A protein surface that mixes exposed aromatic and aliphatic side chains with charged ones poses a chemical problem: a binder must cover the greasy groups without stranding the charges away from water. Here that surface belonged to a SufE family protein from Eggerthellaceae, and the binder was a nanobody. All structures and outcomes were computed, and none was measured.

Target sequence: MGNVKAPDEIQQEFIDGFVAAGDTFEQFDYLLQLSAQLEELPEERKVKEVLVEGCQSQVWLYPSWEGASSGEGFALEGDSDTLMVRGVIYLFQQMFSGQDARAIIECPVRFVEETELVYIFDAKRQAGVSAIASTIKDFARKALSNKEEPHHG

Starting nanobody: QVQLQESGGGLVQAGGSLRLSCAASGSDLSDYFFGWYRQAPGKEREQVAGISASGSTRYADSVKGRFTISRDNDTVYLQMNSLKPEDTAVYYCAAFDIDDDPDDELTAYWGQGTQVTVSS

Predicted complex (target, then binder):
């Protein structure tokens, strides 16, 4: 396998893309362009069991491990009933695609605070971003817990 | 349909002050982000200030400490102090909707602009 960029390096590339897009309006438009790139979930997959708690928008997330073992080769599918949140899901999908659990857990989530999104997202939307991040990181933490060595005795 | 009308522009000596107003009408604008933009002859339009629905403000480095954006419901203001000849431009008010469930189109609304001329 070749080297994969760390999630924070990918995040920085997106932050640079926001900044290069221009002012507040252009950066918001850039987020909506990212939103269009997220593959839609079929309606039958938009079920309550995968709704993210703590979001005002409906947010469906399907994280998985596609590598050799649990905690390797992260993949994310997801959707939302709002375009802004679809863009956020796309950002997380791209940041964490192919990453292992530890890399995901350790990645600071800073793309809101370091772009004009900080002026666009109100407190409820920022809490929603945090809830999505926590859901993904809890999934990754579960993979690490499953790798604990067996007890003797 | 949102309509924006700027006022308060004019001719002022360097070091002087002006206050621009932007009257907004149309739909409920409580969730709108408002900005002041300017365009000098031969230059690209630039955002000088913005204010969110919750009152968070941002400024271009070139105007920090001199300009203050504020809002009162559907009226947005730009207080411009310590004006310099470099601030000479047409100033535009702009607004766009930022809510949880935007329609299929991102729409920015623009005023017609008001001229600010700062003489040396």
């Amino acid at each position: 396998m070749g080297n994969v960029k760390a999630p924070d390096e990918i995040q920085q590339e997106f932050i640079d893309g926001f900044v290069a897009a221009g002012d507040t309006f252009e950066q918001f438009d850039y987020l909506l362009q990212l939103s269009a790139q997220l593959e839609e979930l079929p309606e039958e997959r938009k079920v309550k069991e995968v709704l993210v708690e703590g979001c005002q928008s409906q947010v469906w997330l399907y994280p998985s491990w596609e590598g050799a073992s649990s905690g390797e080769g992260f993949a994310l599918e997801g959707d939302s009933d709002t375009l802004m949140v679809r863009g956020v899901i796309y950002l997380f999908q791209q940041m964490f695609s192919g990453q292992d659990a530890r890399a995901i857990i350790e990645c600071p989530v800073r793309f809101v605070e370091e772009t004009e999104l900080v002026y666009i997202f109100d407190a409820k939307r920022q809490a929603g971003v945090s809830a999505i991040a926590s859901t993904i990181k809890d999934f990754a933490r579960k993979a690490l817990s499953n790798k604990e060595e067996p007890h003797h005795g | 349909q949102v309509q924006l009308q700027e006022s308060g522009g004019g001719l002022v000596q360097a070091g002087g002050s002006l206050r621009l107003s932007c009257a907004a009408s149309g739909s409920d604008l409580s969730d709108y982000f408002f900005g002041w933009y300017r365009q000098a002859p031969g230059k690209e339009r630039e955002q000088v200030a913005g204010i969110s629905a919750s009152g968070s403000t941002r400024y271009a480095d070139s105007v920090k400490g001199r300009f203050t954006i504020s809002r009162d419901n559907d009226t947005v203001y730009l207080q411009m102090n310590s004006l310099k000849p470099e601030d000479t431009a047409v100033y535009y008010c702009a607004a766009f909707d930022i809510d949880d469930d935007p329609d299929d189109e991102l729409t920015a609304y623009w005023g017609q602009g008001t001229q600010v001329t700062v003489s040396s």

Numbering runs sequentially along each chain and follows no antibody scheme. Replacements were always in the nanobody, and each candidate was compared with its parent, the best design up to then.

The first candidate was Ser56Ile/Leu106Ile. Ser56 in CDR2 grazed target Tyr119, while Leu106 in CDR3 lay against target Phe25, Phe28, Asp29 and Leu32. Think of this pair as a large downgrade to predicted binding. No reliable pose emerged, so neither replacement could be singled out.

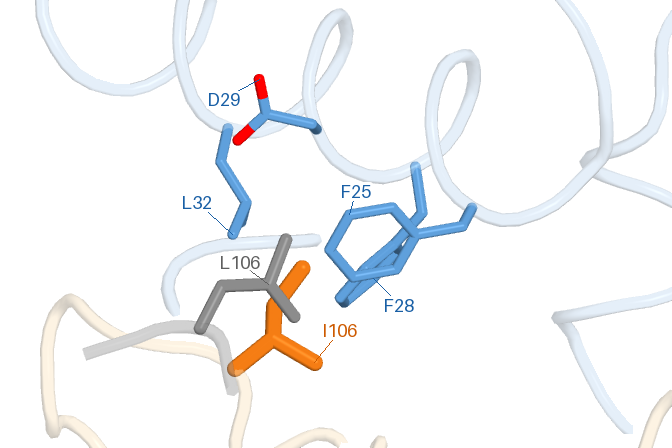
Leu106Ile beside target Phe25, Phe28, Asp29 and Leu32, with the old side chain gray, the new one orange and target residues blue. Each close-up shows one of several predicted models, with close polar atoms joined by dashes; the text follows the consensus of the predictions, so the two can differ.

In Phe33Ile/Ala108Lys, the original CDR1 phenylalanine touched target Thr24 and the CDR3 alanine touched target Phe25. All told, the variant was predicted to bind about the same. Ile33 met target Ile120 instead, and Lys108 still lay on Phe25, suggesting some latitude at both positions.

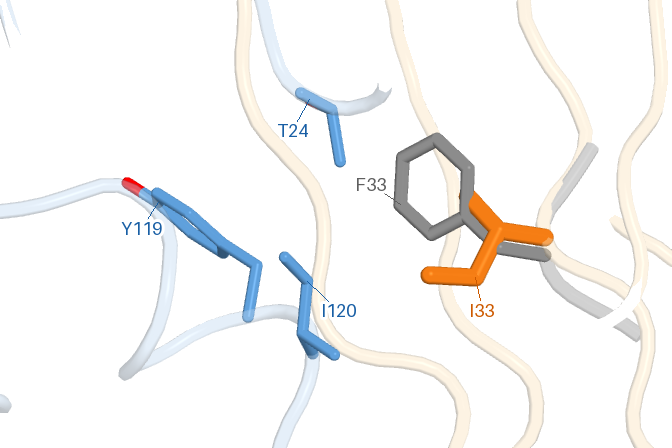
Phe33Ile with target Thr24, Tyr119 and Ile120.

Ser52Asn/Asp101Gly changed a CDR2 serine that brushed target Tyr119 and a CDR3 aspartate with no steady partner. What it did to modelled binding was reduce it. Asn52 hydrogen-bonded to the Tyr119 backbone, and Gly101 skimmed target Asp81 and Thr82. Binder Phe96 lost target Thr24 and binder Leu106 lost target Asp29, which may have outweighed the new bond.

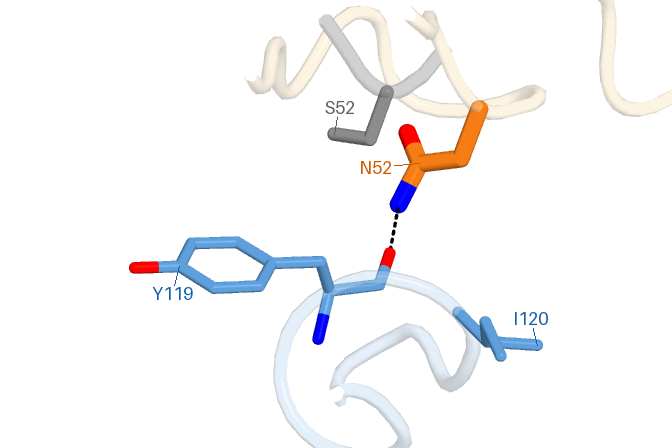
Ser52Asn with target Tyr119 and Ile120.

Asp101Leu replaced that same unpartnered aspartate alone. It amounted to an upgrade in predicted binding and became the parent. Leu101 settled against target Leu32 and Leu83, displacing binder Leu106 from Leu32, and binder Asp99 formed a salt bridge with target Arg125. A hydrocarbon side chain probably suited those leucines better than a carboxylate had.

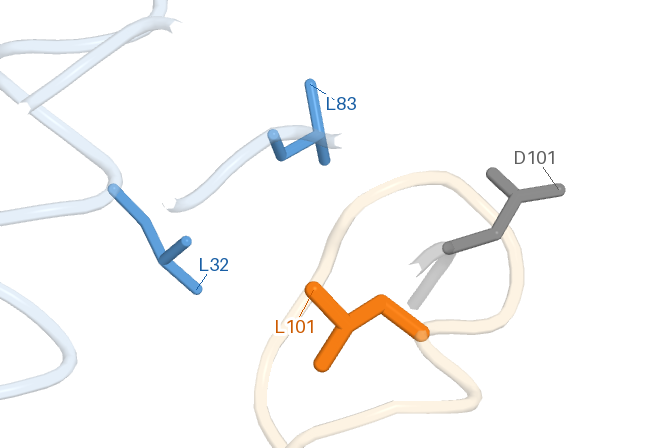
Asp101Leu with target Leu32 and Leu83, the old binder laid onto the new pose.

Next came Phe33Asn/Arg58Ile/Ala108Met. Phe33 and Ala108 had touched target Thr24 and Phe25, respectively, while Arg58 in CDR2 paired with target Glu116 and leaned on Tyr119. Overall, the variant was predicted to bind more weakly. The pose shifted, with Asn33 hydrogen-bonding to the target backbone at Tyr119 and Ile120. Ile58 kept Tyr119 but could form no salt bridge, and Met108 found no lasting contact. Either loss could have mattered.

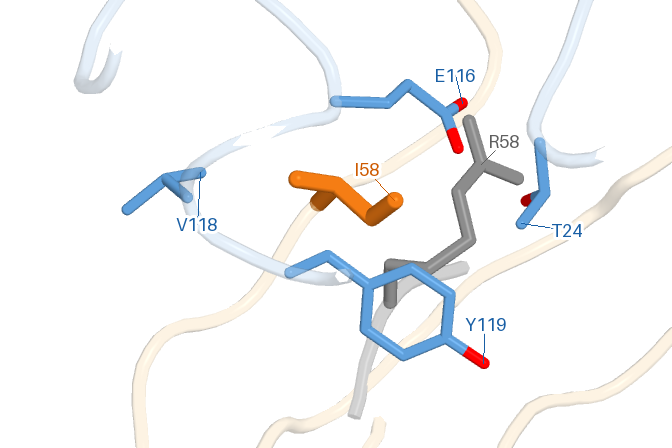
Arg58Ile with target Thr24, Glu116, Val118 and Tyr119.

Phe96Met/Ile98Val altered CDR3, where Phe96 covered target Thr24, Phe25 and Phe28, and Ile98 reached target Phe28, Met84 and Ile120. The computed effect was to reduce binding. Met96 kept both rings but lost Thr24, and Val98 fell short of Met84. The shorter valine may have underfilled this hydrophobic patch, though it was not tested alone.

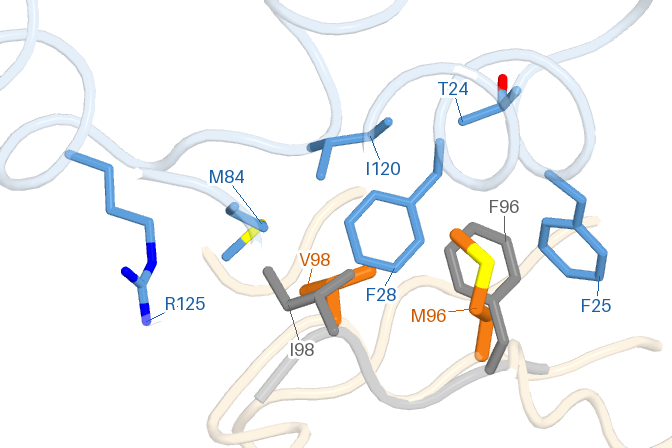
Ile98Val and Phe96Met with target Thr24, Phe25, Phe28, Met84, Ile120 and Arg125.

In Asp100Ile/Pro102Val/Ala108Thr, neither Asp100 nor Pro102 had a steady contact in the parent, and Ala108 rested on target Phe25. Think of the trio as a predicted upgrade, and it was carried forward. Ile100 packed against target Phe28 and Leu83, Val102 against target Asp81, Thr82, Leu83 and Arg86, and Thr108 stayed on Phe25. Main-chain hydrogen bonds joined Ile100 to Leu83 and Val102 to Asp81. Proline lacks an amide hydrogen, so its removal may have helped this backbone pairing.

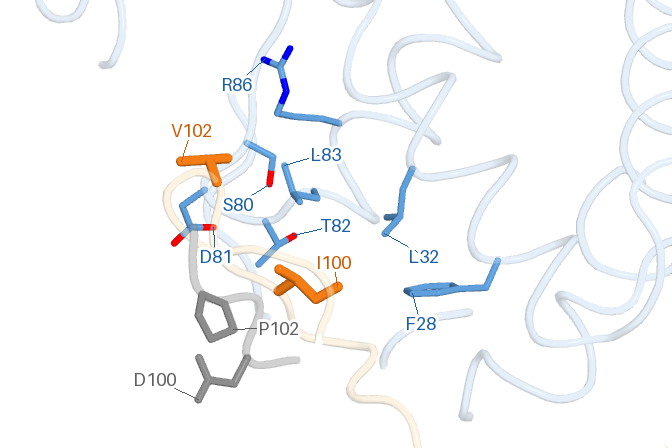
Pro102Val and Asp100Ile with target Phe28, Leu32, Ser80, Asp81, Thr82, Leu83 and Arg86, the old binder laid onto the new pose.

Ile100Trp replaced the isoleucine lying against target Phe28 and Leu83. All told, this variant was expected to bind far more weakly. Trp100 kept the main-chain bond but moved its packing to target Leu32. Binder Phe33 lost target Tyr119 and Ile120, and binder Leu106 lost target Phe25. The indole was probably too bulky to fit without disturbing the wider interface.

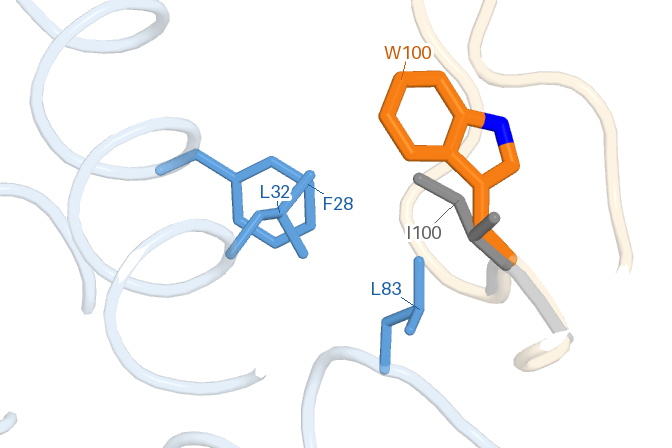
Ile100Trp with target Phe28, Leu32 and Leu83.

Asp31Tyr/Val102Thr changed a CDR1 aspartate that grazed target Arg125 and the valine bonded to the target's Asp81 backbone. Relative to the parent, modelled binding fell. Tyr31 found no steady partner, Thr102 kept all the valine's contacts, and binder Phe33 left target Tyr119. Losing a negative charge near Arg125 may have mattered, but the contacts gave no clear explanation.

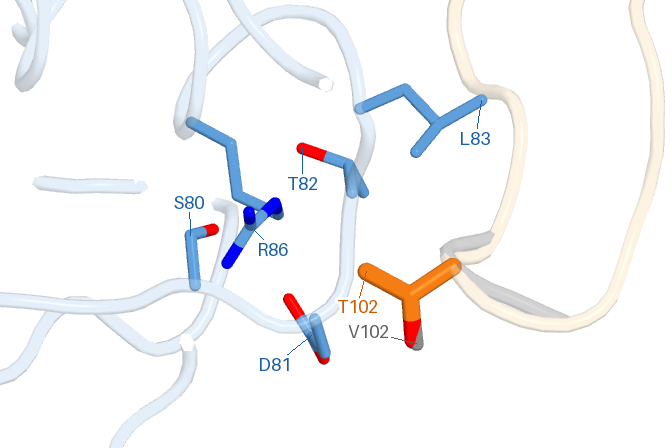
Val102Thr with target Ser80, Asp81, Thr82, Leu83 and Arg86.

Thr108Val exchanged a hydroxyl for a methyl in a side chain touching target Phe25. It was a neutral replacement for predicted binding, and the parent stayed. Val108 touched the same ring, so the hydroxyl apparently contributed little.

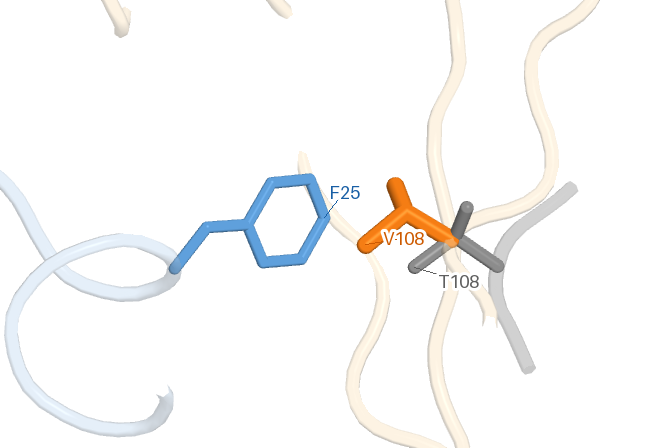
Thr108Val with target Phe25.

Val102Tyr put a ring where valine had packed along target Asp81, Thr82, Leu83 and Arg86. On balance, the variant was predicted to bind more weakly. Tyr102 kept the main-chain bond and hydrogen-bonded to target Glu40, but gave up Thr82 and Leu83. A neutral hydrogen bond perhaps could not repay that lost packing.

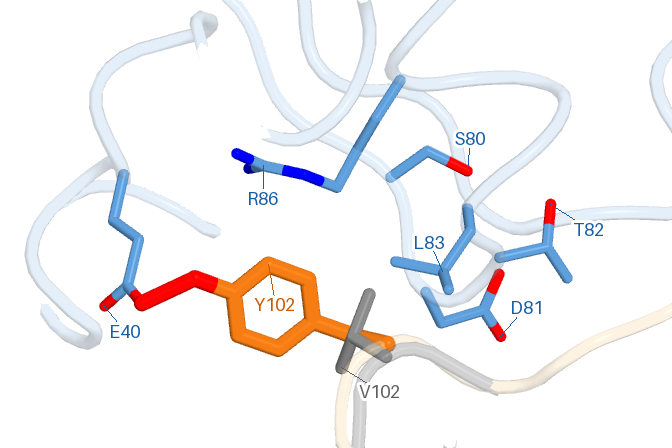
Val102Tyr with target Glu40, Ser80, Asp81, Thr82, Leu83 and Arg86.

Ala94Arg/Phe96Met involved an alanine at the base of CDR3 with no steady contact, and the phenylalanine covering target Thr24, Phe25 and Phe28. What it did to computed binding was improve it, making it the parent. Arg94 lay along Phe25 and formed a salt bridge with target Glu26, Met96 held both rings, and binder Phe33 and Tyr37 also reached Phe25. Since Met96 had appeared in a weaker candidate, arginine was the likelier contributor, although it was never isolated.

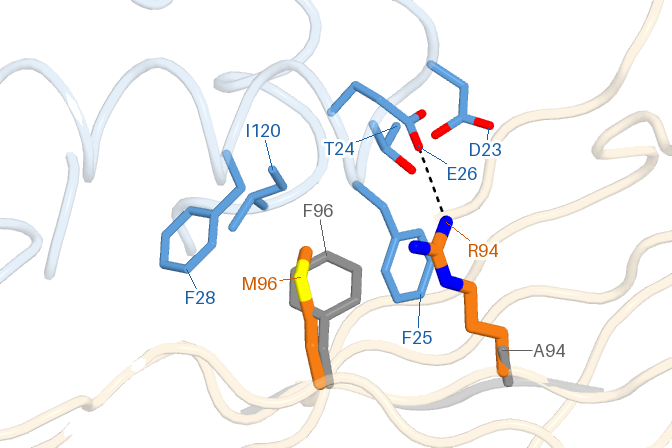
Phe96Met and Ala94Arg with target Asp23, Thr24, Phe25, Glu26, Phe28 and Ile120.

In Ser52Asn/Arg58Trp, the serine had brushed target Tyr119 and Ile120, while the arginine paired with target Glu116 and touched Tyr119. Think of this pair as neutral for predicted binding, and it was not kept. Asn52 hydrogen-bonded to the target backbone at Tyr119 and Phe121. Trp58 covered target Thr24 and Tyr119 and hydrogen-bonded to Glu116. These gains may only have offset the lost salt bridge.

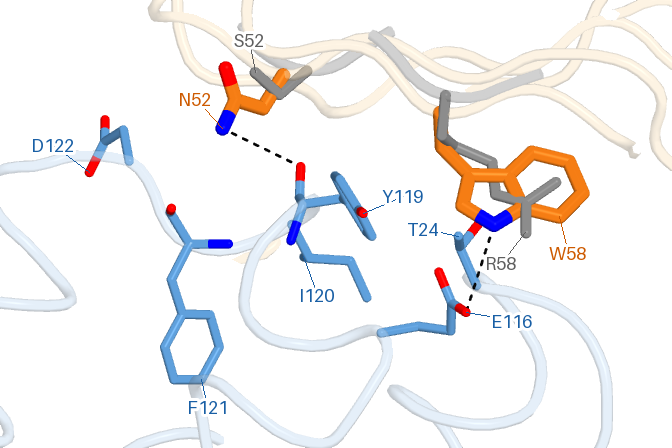
Arg58Trp and Ser52Asn with target Thr24, Glu116, Tyr119, Ile120, Phe121 and Asp122.

Arg94His/Ile98Ala/Asp99Val changed the salt-bridge partners of target Glu26 and Arg125, plus the isoleucine touching target Phe28, Ile120 and Arg125. Altogether, the variant was expected to bind more weakly. His94 retained only target Phe25, Val99 merely leaned on Arg125, and Ala98 scarcely reached the hydrophobic patch. Lost charge pairing and lost packing were both plausible causes.

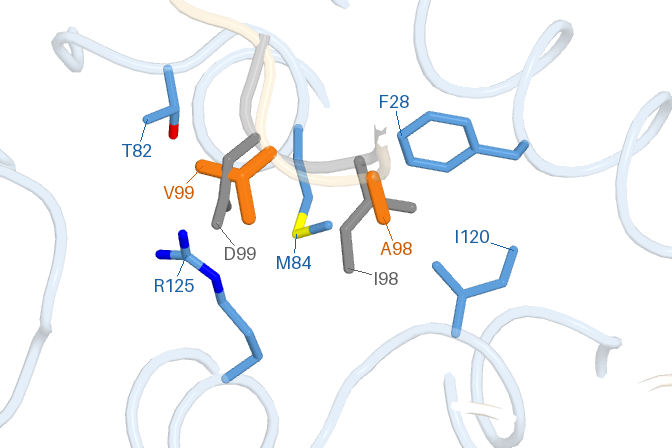
Ile98Ala and Asp99Val with target Phe28, Thr82, Met84, Ile120 and Arg125.

Leu101Gly/Val102Lys replaced a leucine that by then only skimmed target Asp81, Thr82 and Leu83, and the valine packed along the same stretch. The predicted effect was to improve binding, and both were kept. Gly101 remained peripheral. Lys102 preserved the main-chain bond and formed a salt bridge with target Glu40, while binder Asp31 paired with target Arg125. These attractions presumably outweighed the like charges brought together, binder Lys102 near target Lys46 and binder Asp103 near Glu40.

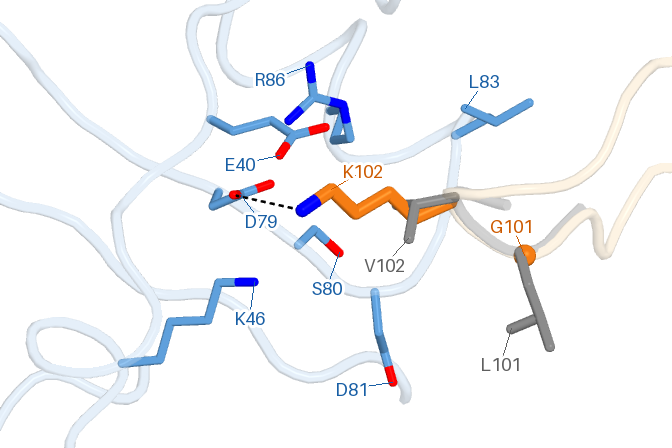
Val102Lys and Leu101Gly with target Glu40, Lys46, Asp79, Ser80, Asp81, Leu83 and Arg86.

That candidate, Ala94Arg/Phe96Met/Asp100Ile/Asp101Gly/Pro102Lys/Ala108Thr relative to the start, was the best overall. It had a confidently modelled interface and far better predicted binding than the starting nanobody.

Final nanobody: QVQLQESGGGLVQAGGSLRLSCAASGSDLSDYFFGWYRQAPGKEREQVAGISASGSTRYADSVKGRFTISRDNDTVYLQMNSLKPEDTAVYYCRAMDIDIGKDDELTTYWGQGTQVTVSS

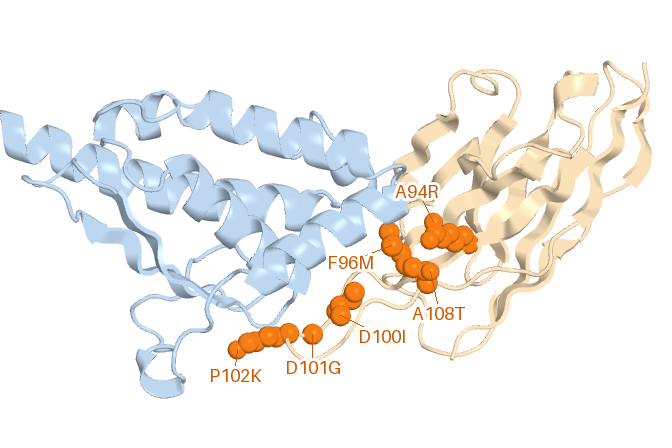
The final complex, with the target pale blue, the binder pale orange and side chains that differ from the start as orange spheres.

The predictions favored hydrophobic cover for target Phe25, Phe28, Leu32, Leu83, Met84 and Ile120, supplied chiefly by binder Phe33, Met96, Ile98, Ile100 and Leu106. They also favored main-chain pairing of binder positions 100 and 102 with target Leu83 and Asp81. Around this core, the best design matched charges: binder Arg94 to target Glu26, Lys102 to Glu40, Arg58 to Glu116 and Asp31 to Arg125. Framework Tyr37 and Gln47 hydrogen-bonded to target Asp23 and Thr24, and binder position 108 tolerated several side chains.

The replacements to avoid, by these predictions, were tryptophan at binder position 100 and tyrosine at 102. Shrinking Ile98, stripping out salt bridges without compensation and the Ser56Ile/Leu106Ile pair were also disfavored, although that evidence came from combined replacements.